The target was the toxin CcdB.

Target sequence: MPRYDVFAGRVEDNYLLDVQSDLLDNFKTRVVVPLLPVATVPPPMRKLHPIFEINGRKLVMATHLIATVPASELVESRLNLAKHHDDIVAALDMLFQGF

Starting binder sequence: SLRREIEELMRRVEEELARGGGIGLRFNVRELEQALRALDAGDEEEAREKLDWVRPYFDIFLAIFRPPS

Backbone model:
């Protein structure tokens, strides 16, 4: 399961971004961050909440809502955000290190 | 009161942290702590802004990761 794969969430129009390192692919759980329609959330916080345009939709990476889910819940990757690596890593750094 | 609203939400977020799986919720606790500090400094507008930012994100977290049985 490649890092940065995007899966449909249980809530319509919400997605889950897999941010777990590929070195941990044999774990039964995955670390995910919700991707939420920008119109459905409070104003995104700079650096912590990058906004990605995916298929004409603007989705907020809600980094502070990071959580673990069973890998079995992640079915059928819809796309991959590896091209946004720098923004995703910067958001994770902001969450854990404050800069 | 605004202080009671902030403290009640903080308790609920801390309960979810204690259940595991939501380590990023520490960020929500920090924002609510800053809201309480804003109240102590007399800045109710800042405290309300932080509360109104945290509450919807926490509700979304629960909807996604803690659905009703």
């Amino acid at each position: 399961m490649p890092r940065y794969d995007v899966f449909a969430g249980r809530v319509e129009d919400n997605y889950l971004l897999d941010v777990q390192s590929d070195l941990l692919d044999n774990f039964k759980t995955r670390v995910v961050v919700p991707l939420l329609p920008v119109a459905t959330v409070p104003p995104p916080m700079r650096k912590l909440h990058p906004i990605f345009e995916i298929n004409g939709r603007k989705l907020v990476m809600a980094t502070h809502l990071i959580a673990t889910v069973p890998a079995s819940e992640l079915v059928e990757s819809r796309l991959n955000l590896a091209k946004h690596h720098d923004d995703i890593v910067a958001a994770l750094d902001m969450l854990f290190q404050g800069f | 009161s605004l202080r009671r609203e902030i403290e009640e939400l903080m308790r609920r977020v801390e309960e979810e942290l204690a259940r595991g799986g939501g380590i990023g919720l520490r960020f929500n606790v920090r924002e609510l702590e800053q809201a309480l500090r804003a109240l102590d400094a007399g800045d109710e507008e800042e405290a309300r802004e932080k509360l109104d930012w945290v509450r919807p994100y926490f509700d979304i977290f629960l909807a996604i990761f803690r659905p009703p049985s």

All structures and binding effects described here came from computation rather than measurement.

The first variant was E31H/A63G. The binder's E31, in helix 2, had grazed target M45, and A63, in helix 3, had grazed target R10 and V11. The predicted effect was strongly negative. No reliable binding pose emerged, which such faint contacts did not explain. Glycine may have loosened the helix, but the edits were not tested apart.

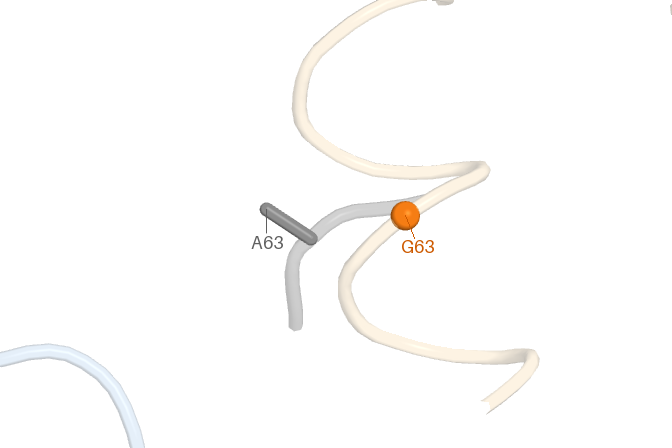
A63G laid onto the earlier design's pose, with the old side chain gray, the new one orange and no target residue (blue in close-ups) near enough to draw. Here and below, any dashes link polar atoms that lie close in one sampled model; the discussion ignores those that don't recur across predictions.

L25A/F65L came next, again on the starting design. L25 had only brushed target H64 and L65, while F65, in helix 3, had rested against target L16, V32, P34, A67 and V69. The pair was computed to be highly unfavorable, and the binder could not be placed with confidence. Leucine may have been too small for that hydrophobic patch, though trimming L25 could also have contributed.

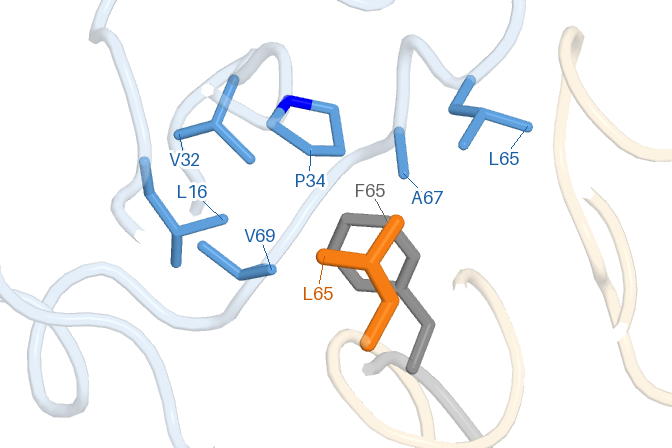
F65L with target L16, V32, P34, L65, A67 and V69.

R66I changed a binder loop residue that had no steady contact with the target. Its predicted effect was negative. The isoleucine just reached target R10, and the neighboring binder P67 lost its packing against that arginine. A β-branched side chain may have shifted the loop.

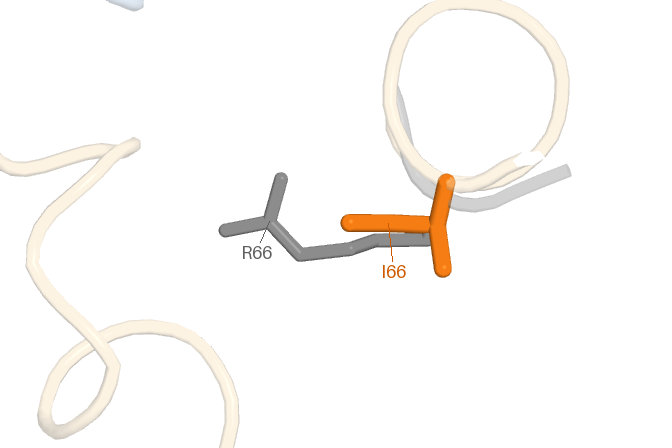
R66I, with no target residue near enough to draw.

F61M replaced a helix 3 ring that had leaned on target L65. The edit was computed to be very unfavorable. Methionine still met L65, but binder F27 lost target M45 and L48, and binder W53 lost its hydrogen bond to the backbone of target P43. These losses elsewhere suggested that the rigid ring helped hold the surrounding interface in place.

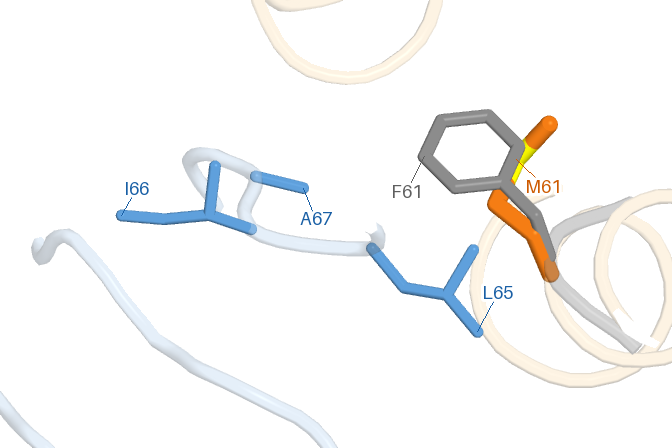
F61M with target L65, I66 and A67.

In G24Q/D52Y, both binder positions had made only light contact: G24 with target H64, I66 and L95, and D52 with target P42. The predicted effect was negative by a wide margin, and no dependable pose was found. Either larger side chain could have crowded the interface, with little room likely where a glycine already touched the target.

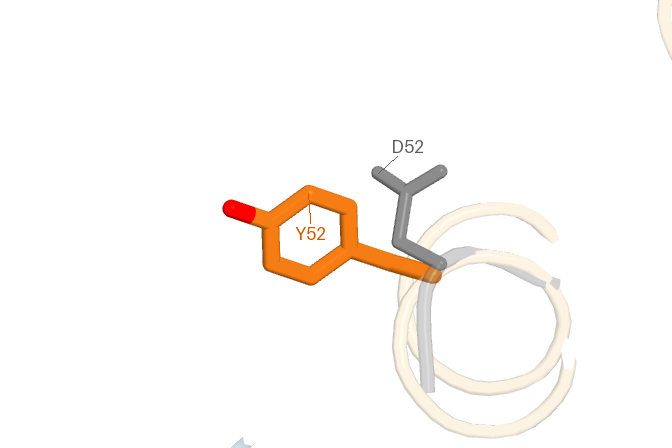
D52Y laid onto the earlier design's pose, with no target residue near enough to draw.

N28Y/F61V altered N28, which had skimmed target H64 from helix 2, along with the F61 ring beside target L65. This combination was computed to be strongly unfavorable. The binder's placement became uncertain. Loss of the ring was a plausible cause, given F61M, but the added tyrosine could not be excluded.

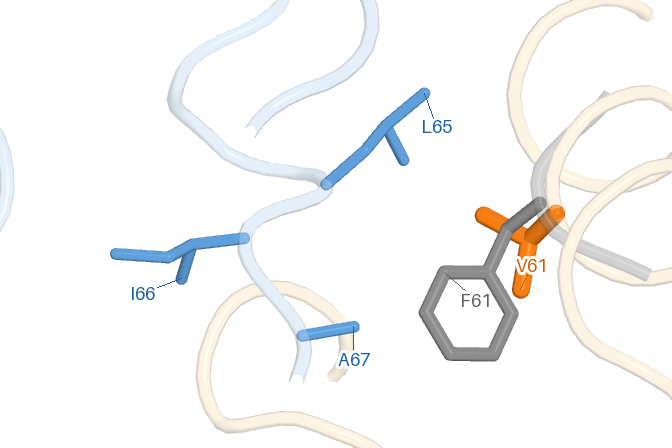
F61V with target L65, I66 and A67.

G21T added a side chain to a binder loop that had lightly touched target I66, A67 and T68. The predicted effect was positive, and the variant became the best design so far. T21 formed a backbone-to-backbone hydrogen bond with T68, on a target strand. Since the bond did not involve its side chain, threonine probably helped by restricting a flexible loop to a shape suited to that pairing.

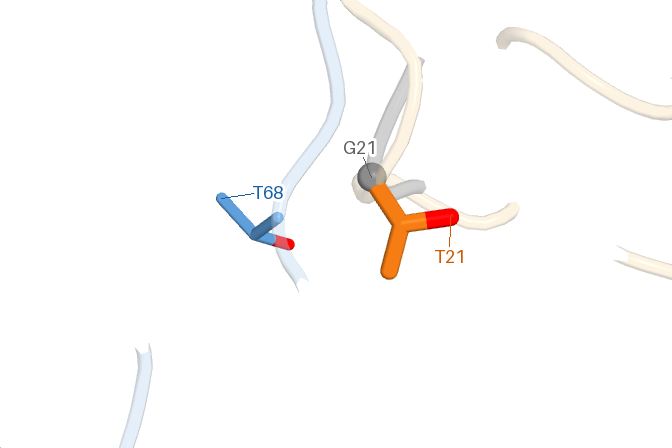
G21T with target T68.

On this new background, F27I replaced a helix 2 ring that had nestled against target M45, L48 and H64. It was computed to be unfavorable. Isoleucine kept H64 and met target L95, but gave up M45 and L48. Although hydrophobic, it apparently lacked the reach of phenylalanine.

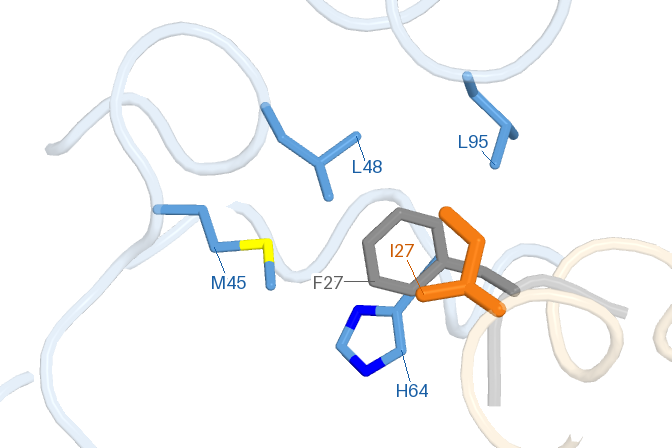
F27I with target M45, L48, H64 and L95.

F27Q put a polar side chain in place of the same ring beside target M45, L48 and H64. Against the best design so far, the predicted effect was negative. Glutamine retained only H64. Both replacements had lost M45 and L48, suggesting that this spot needed a large nonpolar surface.

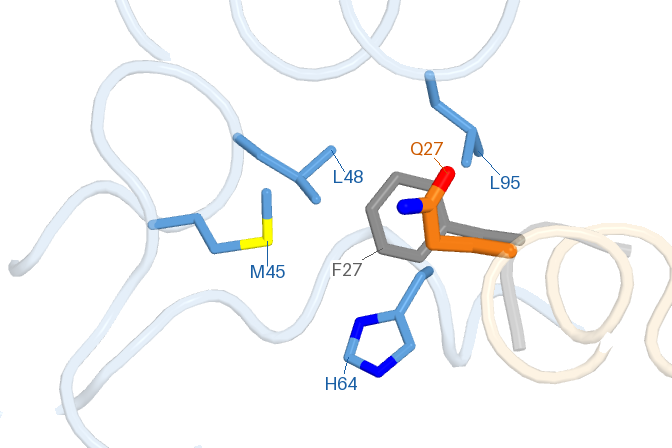
F27Q with target M45, L48, H64 and L95.

T21E/P56A changed the threonine paired with target T68 and a helix 3 proline lying against target P42. The computed effect was neutral, so neither edit was kept. E21 preserved the backbone bond, A56 still met P42, and binder I60 gained contact with target L65. This fitted the idea that the backbone at position 21 mattered more than threonine itself.

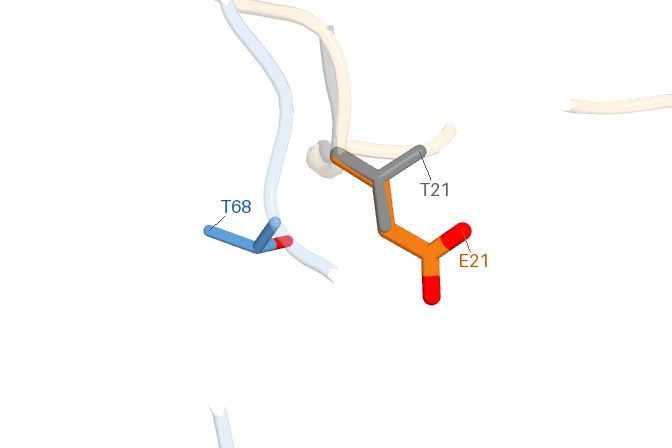
T21E with target T68.

F65M exchanged the ring that had covered target L16, V32, P34, A67 and V69. The predicted effect was sharply negative. Methionine held on to L16, P34 and A67 but lost both valines. Together with the earlier leucine variant, this suggested that the patch called for the breadth of an aromatic ring.

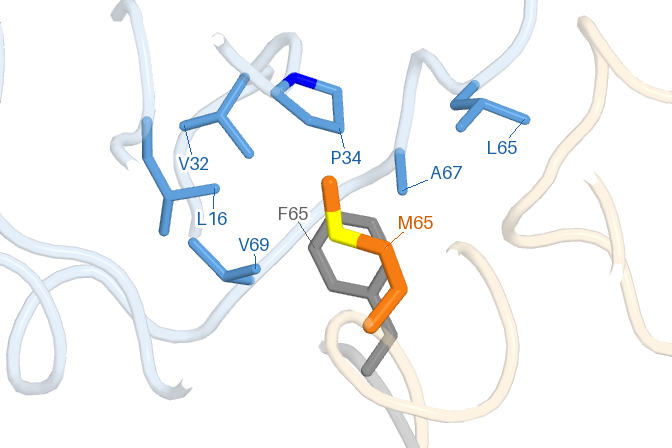
F65M with target L16, V32, P34, L65, A67 and V69.

E31L removed a charge from the binder position that had grazed target M45. Predicted binding was essentially unchanged, and the edit was dropped. Leucine touched M45 just as faintly, while binder Y57 lost its packing with target H49. Position 31 seemed too peripheral for extra hydrophobicity to help.

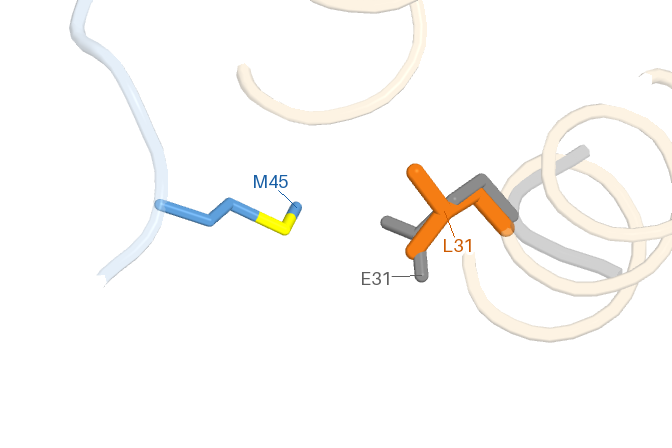
E31L with target M45.

I23V/F61Y involved I23, which had pressed against target F96 from helix 2, and F61, which in the best design so far met target L65 and A67. The pair was computed to be about neutral and was not carried forward. V23 only brushed target I66 and F96, whereas Y61 kept the phenylalanine's contacts. An aromatic ring at position 61 thus appeared to tolerate a hydroxyl, at least in this combination.

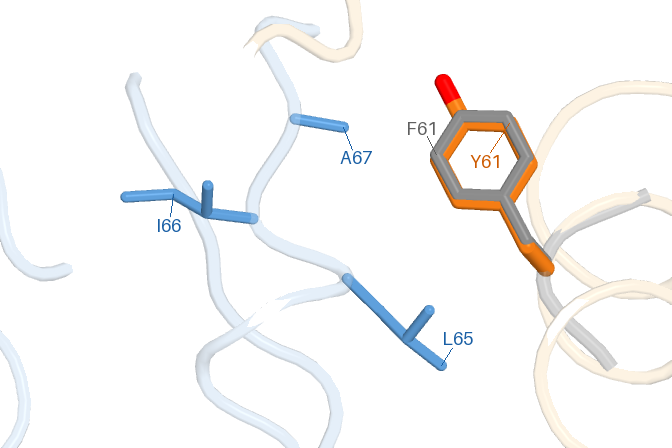
F61Y with target L65, I66 and A67.

W53Q replaced a helix 3 tryptophan that had lain against target P42, M45, H49 and H64 and hydrogen-bonded to the backbone of P43. The edit was computed to be unfavorable. Glutamine made only glancing contact with P42 and M45, and the bond was gone. Its amide could donate a hydrogen bond in principle, but probably lacked the broad ring needed to settle into this target loop.

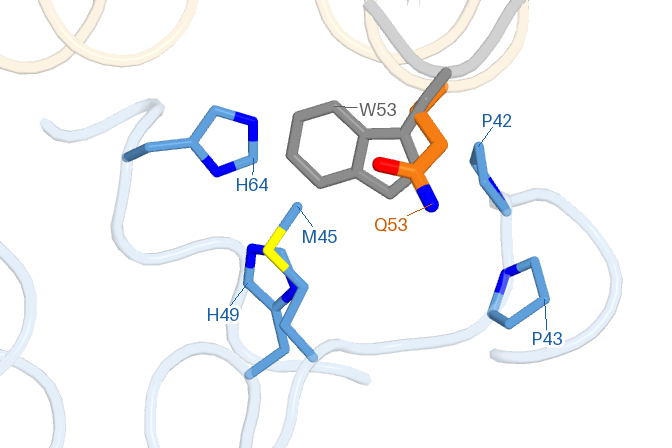
W53Q with target P42, P43, M45, H49 and H64.

W53T tried a shorter side chain in place of that tryptophan, with its P43 bond and its packing among target P42, M45, H49 and H64. The predicted effect was negative. Threonine contacted P42 alone. Neither replacement reproduced the indole's combination of a large surface and a well-placed donor, the likely reason for both results.

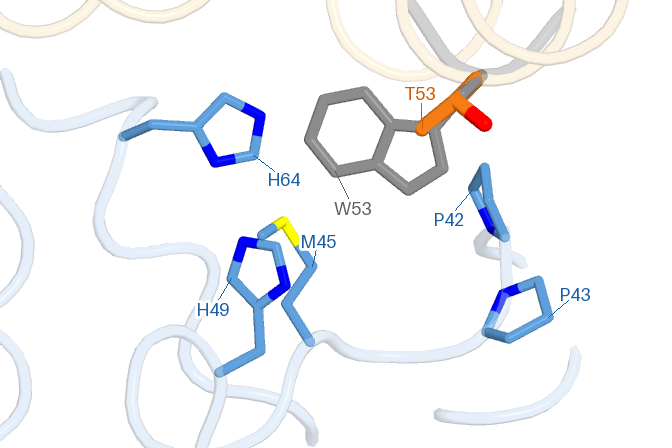
W53T with target P42, P43, M45, H49 and H64.

F61D introduced a charge where the ring had met target L65 and A67. It was computed to be severely unfavorable, with no trustworthy pose. Aspartate removed the aromatic packing and would probably have been costly to bury against these nonpolar residues.

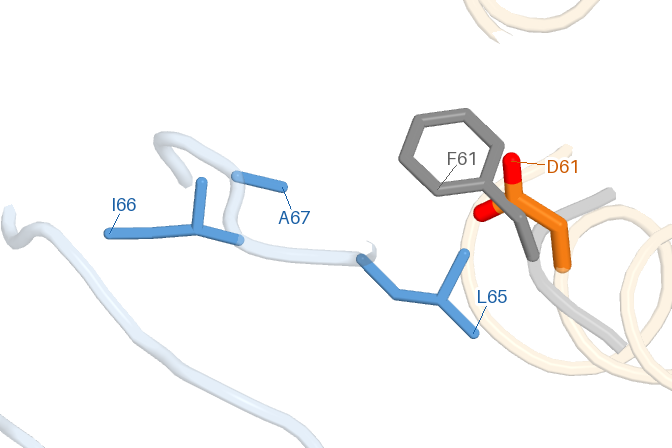
F61D with target L65, I66 and A67.

Y57W/I64T changed two residues of helix 3. Y57 had contacted target L36, V41, P42, H49, A62, H64 and L65, with a hydrogen bond to the P42 backbone. I64 had rested on target P34 and bonded through its backbone to target R10. The predicted effect was positive, and both edits were kept. W57 retained the tyrosine's contacts apart from L36 and the hydrogen bond, while T64 only skimmed target R10, L16 and P34. Binder I60 gained packing with target V41 and L65, and the backbone of binder A63 now bonded to R10. The helix may have seated more snugly, but neither edit could be credited alone.

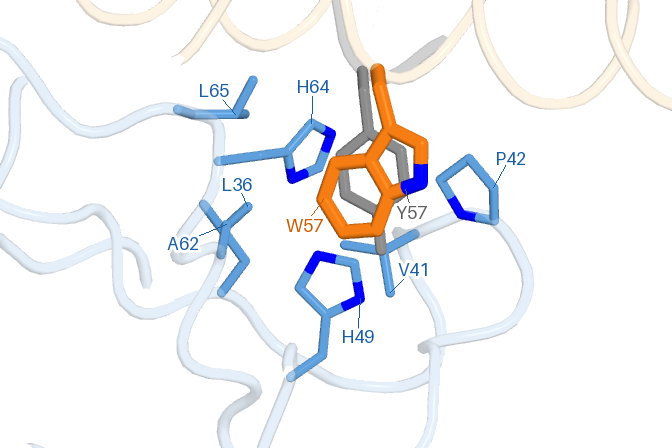
Y57W with target L36, V41, P42, H49, A62, H64 and L65.

The best design overall carried G21T/Y57W/I64T. It was computed to be far more favorable than the start, with a confidently modelled interface.

Final binder sequence: SLRREIEELMRRVEEELARGTGIGLRFNVRELEQALRALDAGDEEEAREKLDWVRPWFDIFLATFRPPS

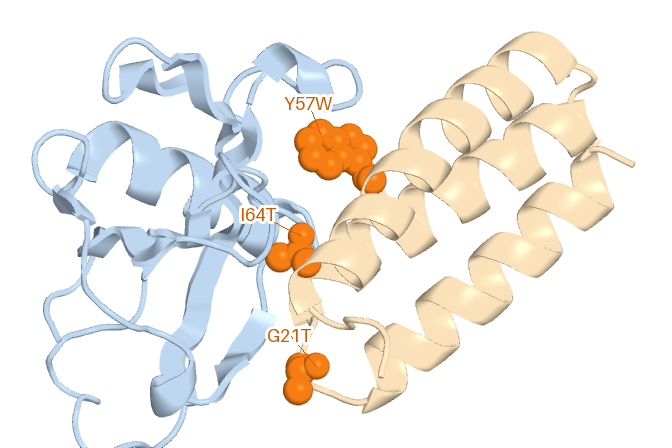
The whole final complex, with the target pale blue, the binder pale orange and side chains that differ from the start as orange spheres.

For this target, the predictions favored an interface carried by aromatic side chains. They preferred binder F65 over the patch around target V32, P34 and V69, F27 against target M45, L48 and H64, and W53 with its bond to the target P43 backbone. Position 61 needed a ring, phenylalanine or apparently tyrosine, beside target L65 and A67. Tryptophan at 57, between target P42, H49 and L65, was favored together with threonine at 64, with binder I60 packing nearby.

The predictions also favored a residue at binder position 21 that allowed backbone pairing with target T68, as threonine and glutamate did. In the final model, binder A63 and P67 engaged target R10, and binder R30 bonded to the target G98 backbone and lay against F99, though R30 was never varied. The changes to avoid were aliphatic or polar replacements for the rings at 27, 53, 61 and 65, and isoleucine at 66. Lightly touching positions also called for caution, since paired edits there were enough to lose the predicted pose.